# Substitution by substitution: a minibinder for a Thermoflavifilum protein

The target was the UPF0102 protein SAMN05660895_0294 from Thermoflavifilum.

Target sequence: MAVHHQTGKEGEMLARQYLEKLGFEILHQNWRDEHREIDIIARKDKLLVFVEVKTRRGYRGGWPEYAIHAKKEADLLTAAQHYLEENPFEGEVRFDVIAIVFDARQQPHVHHIPDALQ

Starting binder sequence: MREGETAEEFLARRAAERGGEAPTPRDYMEVVQSYAQKIAERADDLVEEMERRGASEELIKRVESLKRAATALGDLAGEIERQARREERARR

Modelled complex:
């Protein structure tokens, strides 16, 4: 059983729960556009958010990443554009990162970086 | 911030990369986040040592509270930087 795969699914569940506590409605998880995937698509009033979830252990690798890498950014933008063609939305569109960091005792810490694309 | 780099060295390097411009809110908040990271690392190390030594769960939880305070400082630094950028754009 792959530990990284298991941790990633737990991180996505925690990110979903975090967004729900903020009042977002979760529209999709792991929405696929061919080989591209959007981890979470959520809505609150006139705001639609496309979310990338990052999961890791500890802080030794540095403070959680804030930016989406250029290649992933392009894939995310393309997938979001295709989603919006199928699901038109009148309102603000935003791209966020949620980083889940598990500590030495397996406790999660949630870092929400709104508007992660500049 | 690079391993072993002081805050002063980091700020000077970032200024040089931008042609001598003063450090930005992002530069300063990145320093704060580097410190928060280091505190969180030391707290994790301590919890691991305390577990090996059989320290009480109460004492371990107090160290974990210290770590949560450090990570909250890092999160606040990010919020401050984002607010600063929004206010700069609004002034233009």
């Amino acid at each position: 059983m792959a530990v990284h795969h298991q941790t990633g699914k737990e991180g996505e569940m925690l990110a979903r729960q975090y967004l729900e506590k903020l009042g977002f409605e979760i529209l999709h998880q792991n929405w696929r556009d061919e080989h591209r995937e959007i981890d979470i698509i959520a809505r609150k009033d006139k705001l639609l958010v496309f979310v990338e979830v990052k999961t890791r252990r500890g802080y030794r690798g540095g403070w959680p990443e804030y930016a989406i890498h250029a290649k992933k950014e392009a894939d995310l933008l393309t997938a979001a554009q295709h989603y919006l063609e199928e699901n038109p939305f009148e309102g603000e569109v935003r791209f966020d990162v949620i980083a889940i960091v598990f500590d030495a005792r397996q406790q999660p810490h949630v870092h929400h970086i709104p508007d992660a694309l500049q | 911030m690079r391993e072993g780099e002081t805050a002063e060295e980091f700020l000077a390097r970032r200024a040089a990369e931008r042609g001598g411009e003063a450090p930005t809110p992002r530069d300063y908040m990145e320093v704060v986040q580097s410190y928060a990271q280091k505190i969180a690392e030391r707290a994790d190390d301590l919890v691991e040592e305390m577990e090996r030594r059989g320290a009480s769960e109460e004492l371990i939880k107090r160290v974990e509270s210290l770590k949560r305070a450090a990570t909250a400082l890092g999160d606040l630094a990010g919020e401050i930087e984002r607010q600063a950028r929004r206010e700069e754009r609004a002034r233009r």

All structures and effects on binding described here were predicted by computer, not measured in a laboratory.

## Trial 1: Ser34Asp/Asp75Thr

Versus the starting design, the first baseline, Ser34Asp/Asp75Thr was predicted to bind worse. Ser34, on the binder's second helix, had no steady target contact, while Asp75, on the third, had hydrogen-bonded to the target's His111. The variant could not be placed reliably on the target, leaving the decline unexplained, and it was dropped.

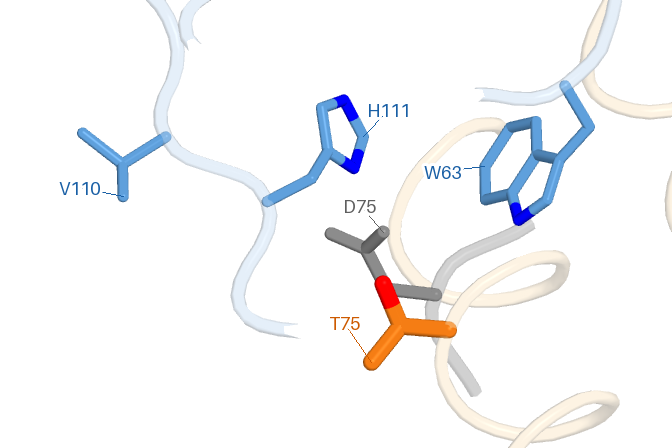
Asp75Thr, with the old side chain in gray, the new in orange, and target residues Trp63, Val110 and His111 in blue. The close-ups each come from a single predicted structure, whose polar contacts are dashed; the text counts only contacts that most of the models share.

## Trial 2: Glu64Asp/Thr71Ile

The predicted consequence of Glu64Asp/Thr71Ile was stronger binding. On the third helix, Thr71 had rested against the target's Tyr59; the larger, nonpolar isoleucine kept that contact and also reached target His109. The shorter Asp64 lost a salt bridge to target Arg105, and binder Lys67 left Tyr59. Packing against the rings plausibly outweighed these losses, though neither substitution was tested alone. This became the baseline.

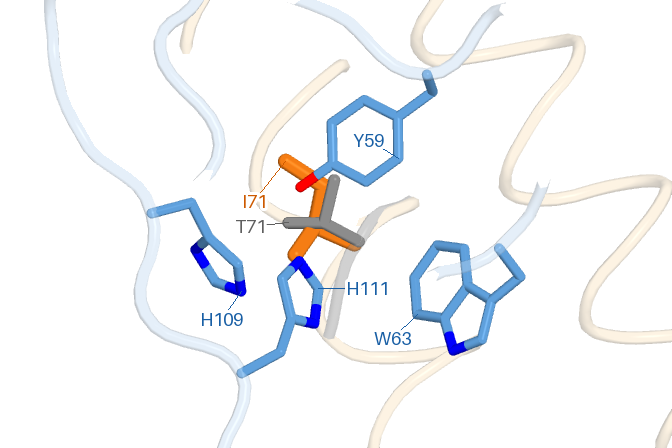
Thr71Ile with the target's Tyr59, Trp63, His109 and His111.

## Trial 3: Arg26Gln/Arg82Val

For Arg26Gln/Arg82Val, the model indicated impaired binding, so the baseline stood. The binder's Arg26 had only grazed target Gln118, while Arg82 had lain against target Pro114. Valine may have been too short to replace that contact, but no dependable complex emerged to check this.

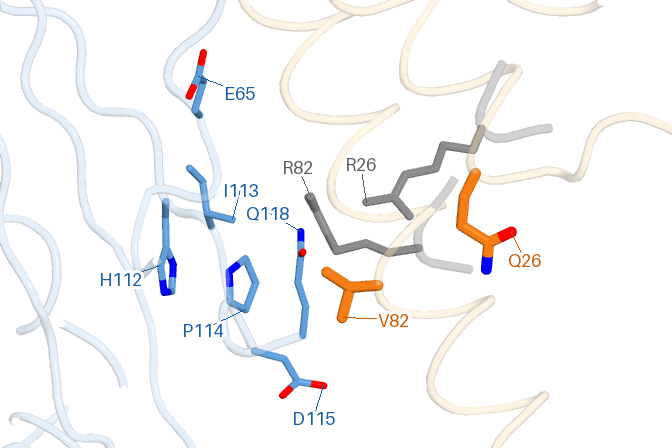
Arg82Val and Arg26Gln with target residues including Pro114, Asp115 and Gln118.

## Trial 4: Arg26Asp/Asp44Gly/Ile71Val

The binder received Arg26Asp/Asp44Gly/Ile71Val, and predicted binding declined steeply. Binder Asp44 had packed against target Asp103 and Ala104, and Ile71 against target Tyr59 and His109. Trimming both side chains could have hollowed out the interface, while Arg26Asp reversed a charge at its edge. The variant's position was too uncertain to separate these effects, and it was discarded.

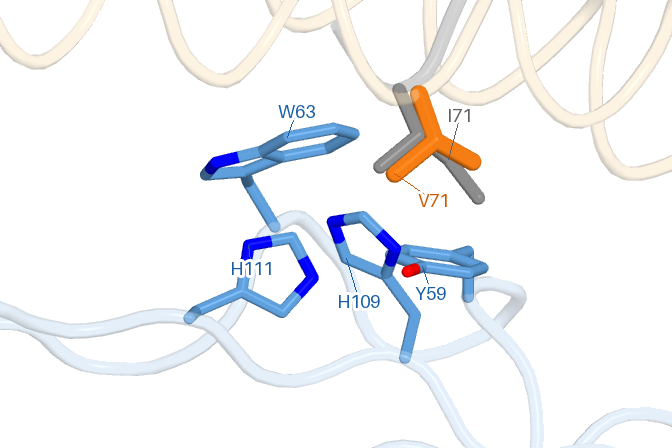
Ile71Val beside target residues Tyr59, Trp63, His109 and His111.

## Trial 5: Arg26Thr/Arg82Leu

The predicted outcome of Arg26Thr/Arg82Leu was a large loss of affinity. No reliable structure showed whether leucine could take over the contact with target Pro114. Both attempts to replace this pair of binder arginines had fared poorly, suggesting that at least one mattered, and both stayed.

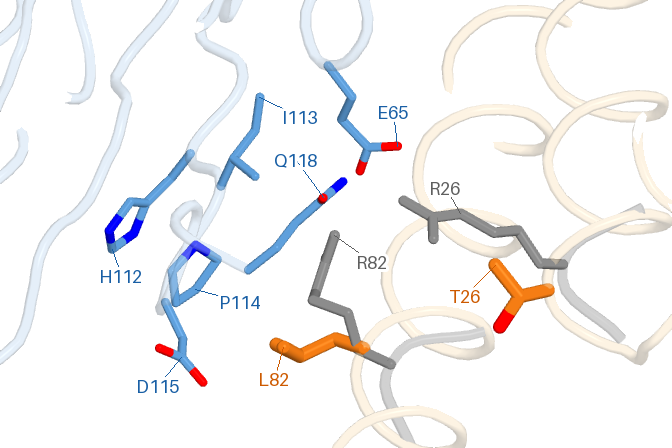
Arg82Leu and Arg26Thr with target residues including Pro114, Asp115 and Gln118.

## Trial 6: Arg42Tyr/Glu57Gln

Compared with the baseline, Arg42Tyr/Glu57Gln was expected to bind worse and was not kept. Tyr42 removed a positive charge near the target's Arg60 but found no steady contact. Neutral Gln57 gave up a salt bridge to target Arg105, which also lost its bridge to binder Glu51 and its packing with Ile60, while gaining a bridge to Asp64. That disruption probably cost more than any relief from repulsion.

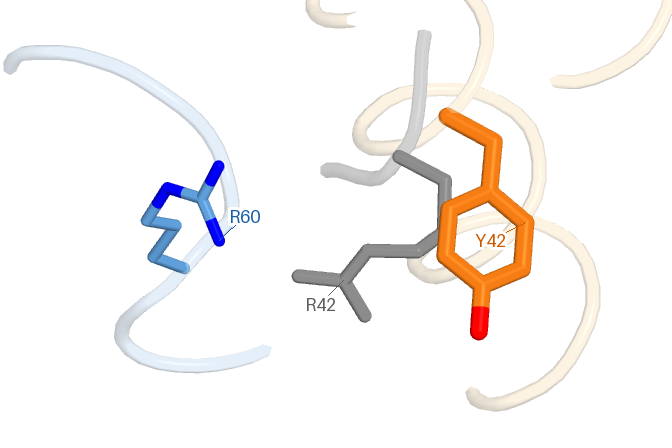
Arg42Tyr with the target's Arg60.

## Trial 7: Lys67Leu/Asp75Thr

Modelling of Lys67Leu/Asp75Thr showed greatly improved binding. On the third helix, Leu67 still lay against target Asp103 without lysine's salt bridge, and Thr75 exchanged the hydrogen bond to target His111 for glancing contact with it and Trp63.

The gains appeared on the binder's second helix: Gln33 hydrogen-bonded to target Glu65, Gln37 packed against target Trp63, and Glu41 paired with target Arg60, although Ala36 and Glu48 lost contacts. Shedding charges, which are costly to bury, may have let the binder settle differently. Both substitutions were carried forward.

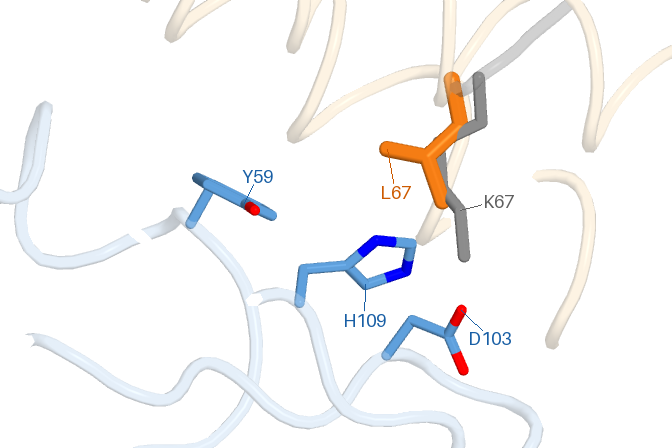
Lys67Leu amid target residues Tyr59, Asp103 and His109.

## Trial 8: Asp45Ile/Arg68Ile

Asp45Ile/Arg68Ile was introduced, and computed binding declined. Ile45 touched the target's Arg60 but could not replace aspartate's salt bridge, and binder Glu41 lost its bridge there too. Ile68 scarcely reached target His109, where arginine had packed, and binder Gln33 lost its hold on target Trp63 and Glu65. Depriving Arg60 of acidic partners may have contributed. The baseline stayed.

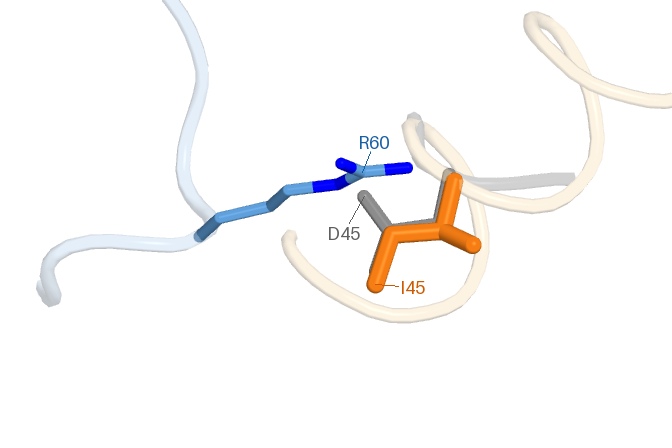
Asp45Ile next to the target's Arg60.

## Trial 9: Gln37Gly/Glu51Leu/Asp64Glu

For Gln37Gly/Glu51Leu/Asp64Glu, the prediction was a gain of affinity. Gly37 surrendered a hydrogen bond to the backbone of target Tyr59, while neighboring Ala36 regained contact with target Trp63. Leu51 lost glutamate's salt bridge but lay against both Ala104 and Arg105 of the target, and the restored Glu64 reached far enough to bridge to Arg105 instead. Binder Arg85 also paired with target Asp115.

Combining nonpolar cover with a charged partner seemed to suit the Arg105 loop, though no single substitution could be credited. This became the baseline.

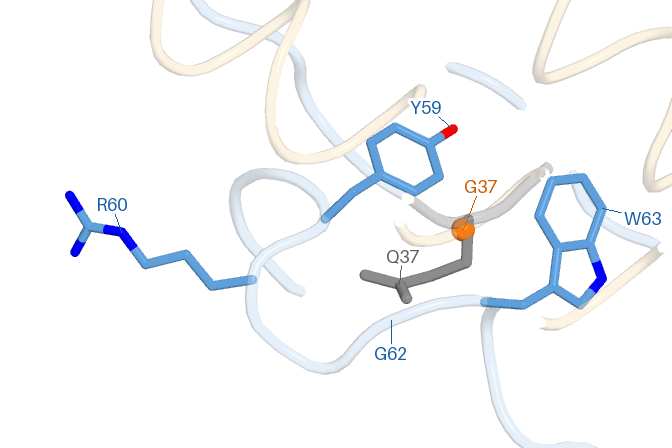
Gln37Gly with target residues Tyr59, Arg60, Gly62 and Trp63.

## Trial 10: Glu41Leu/Arg53Ser

Against the baseline, Glu41Leu/Arg53Ser was predicted to bind about equally well. Leucine packed against the target's Tyr59 and Arg60 as glutamate had, suggesting that position 41 did not need a charge. Neither residue at binder position 53 steadily touched the target. The pair was not adopted.

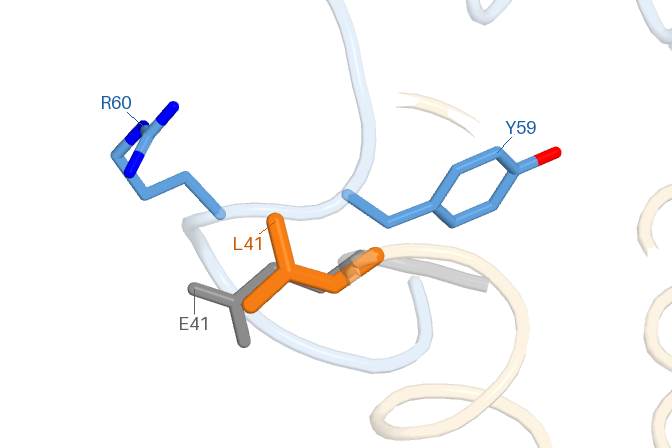
Glu41Leu with the target's Tyr59 and Arg60.

## Trial 11: Glu64Lys/Thr75Ile

The computed consequence of Glu64Lys/Thr75Ile was much weaker binding, and the baseline held. Lysine put a positive charge where glutamate had paired with target Arg105, and isoleucine added bulk near target Trp63 and His111. Repulsion was a reasonable suspect, but there was no trustworthy arrangement of the complex to confirm it.

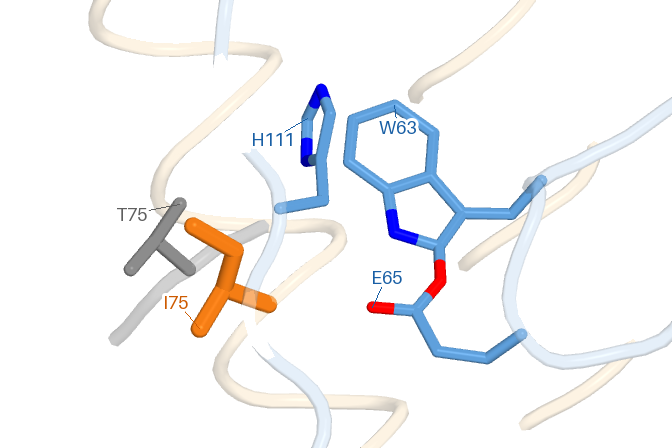
Thr75Ile with target residues Trp63, Glu65 and His111.

## Trial 12: Ser34Asp/Glu41Leu

The model returned essentially unaltered binding for Ser34Asp/Glu41Leu. Binder Asp34 made no lasting contact, and Leu41 again lay against target Tyr59 and Arg60. Neither was kept. Both substitutions from trial 1 were now present without apparent harm, so their effect seemed to depend on the surrounding sequence.

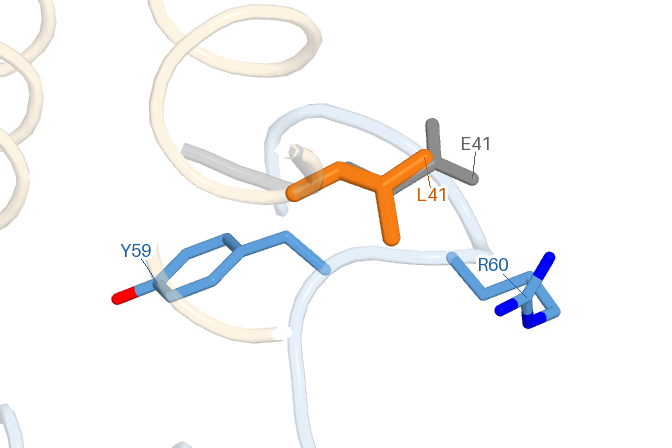
Glu41Leu beside target residues Tyr59 and Arg60.

## Trial 13: Glu57Gln/Gly74His

With Glu57Gln/Gly74His in the binder, predicted binding fell sharply. Gln57 reduced the salt bridge with target Arg105 to a hydrogen bond. His74 hydrogen-bonded to target Trp63 and packed against it and Tyr66, but binder Gln33 and Ala36 came off Trp63, and Ala40 off target Tyr59. The new ring may have wedged the second helix away, and the lost charge may also have hurt. The variant was dropped.

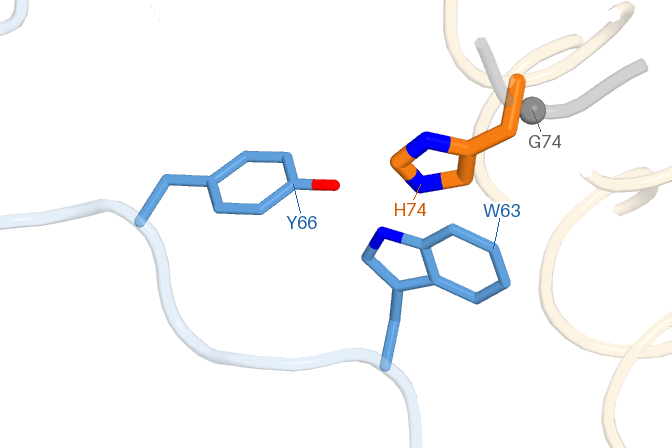
Gly74His with the target's Trp63 and Tyr66.

## Trial 14: Ser34Asp/Glu41Leu/Ser65Arg

Ser34Asp/Glu41Leu/Ser65Arg was expected to bind about as well as the baseline, which remained. Asp34 brushed target Tyr66, Leu41 preserved the existing packing, and Arg65, like serine, found no steady partner. Binder Leu51 and Leu67 slipped off target Ala104 and Tyr59, respectively, at no evident cost.

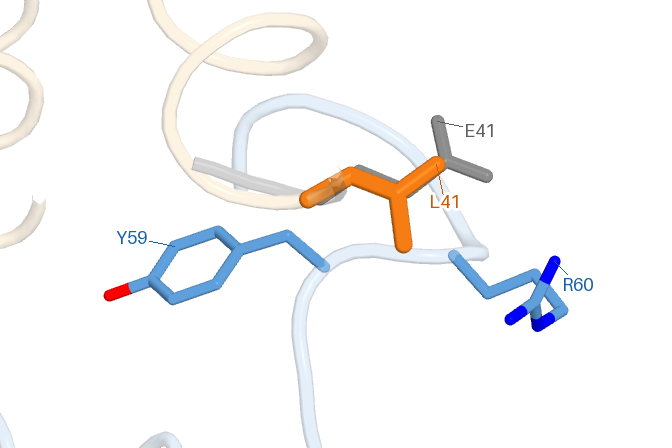
Glu41Leu alongside Tyr59 and Arg60 of the target.

## Trial 15: Ser34Asp/Ala84Leu

The modelled consequence of Ser34Asp/Ala84Leu was roughly preserved binding. Asp34 again skimmed target Tyr66, and binder Arg85 gained a hydrogen bond to the backbone of target Asp115. Leu84 engaged the target no more than alanine had, so its extra nonpolar surface presumably went unused. The baseline was retained.

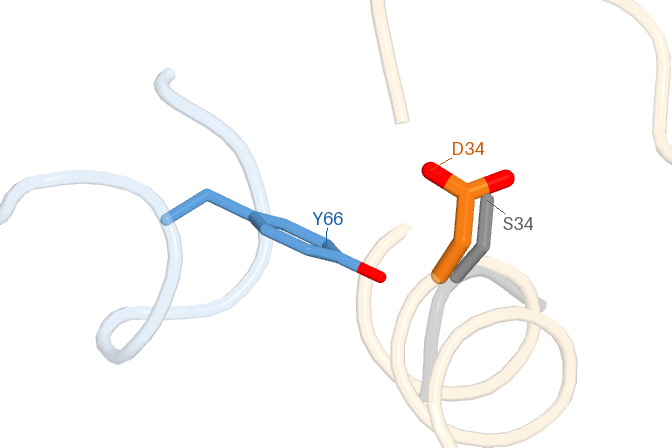
Ser34Asp with the target's Tyr66.

## Trial 16: Glu41Asp/Ala70Pro

For Glu41Asp/Ala70Pro, the model gave poorer binding. The shorter Asp41 hydrogen-bonded to the backbone of target Tyr59 and Arg60 but stopped packing against Arg60. Pro70, like alanine, only grazed target Trp63. Proline tends to distort helices, which might explain why binder Leu67 shifted from target Tyr59 to Asp103 and binder Arg85 lost its salt bridge. Neither substitution was kept.

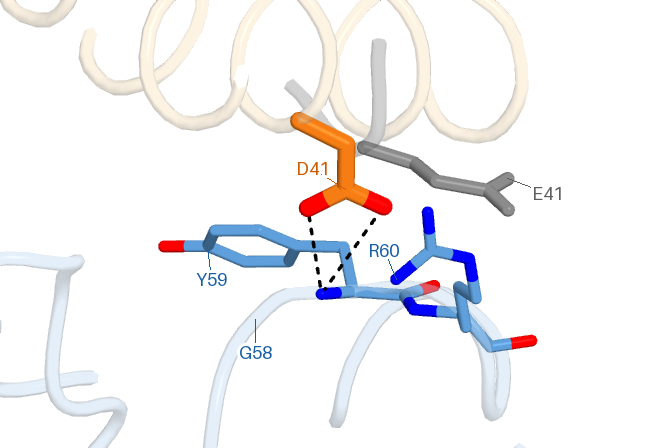
Glu41Asp with target residues Gly58, Tyr59 and Arg60.

## What this target wants from a binder

The best design came from trial 9 and carried Gln37Gly/Glu51Leu/Lys67Leu/Thr71Ile/Asp75Thr, with position 64 back at glutamate. It was predicted to bind far better than the start, through a confidently modelled interface.

Final binder sequence: MREGETAEEFLARRAAERGGEAPTPRDYMEVVQSYAGKIAERADDLVEEMLRRGASEELIKRVESLLRAAIALGTLAGEIERQARREERARR

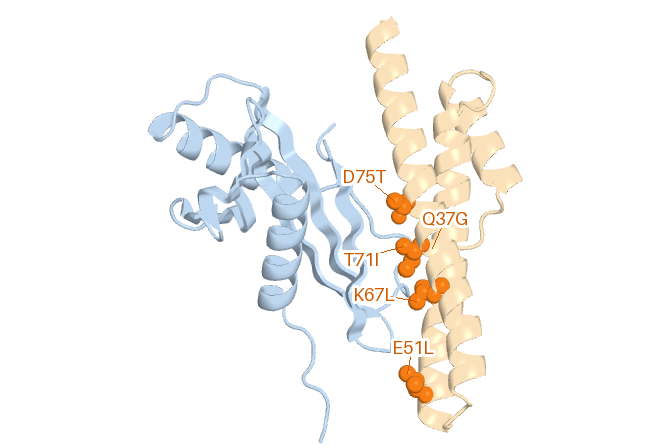
The final complex, with the target in pale blue, the binder in pale orange, and side chains that differ from the start as orange spheres.

The predictions favored mostly nonpolar packing against the target's rings: binder Ala40, Leu67 and Ile71 on Tyr59, Ile71 also on His109, and Gln33 and Ala36 on Trp63. Nearby binder positions 37, 74 and 75 did well with small, uncharged residues, while Val47 and Leu51 covered target Ala104.

Around this core, they favored complementary charges: binder Asp45 for target Arg60, Glu57 and Glu64 for target Arg105, and Arg85 and Arg89 for target Asp115. Binder position 41 accepted glutamate or leucine, and substitutions at 53, 65 and 84 made little difference.

Since substitutions always came in groups, individual blame remained tentative. The predictions disfavored designs that removed the binder's acids at 45, 57 or 64, replaced Arg26 and Arg82, trimmed Asp44 and Ile71, added bulk at 74, or put proline in the third helix.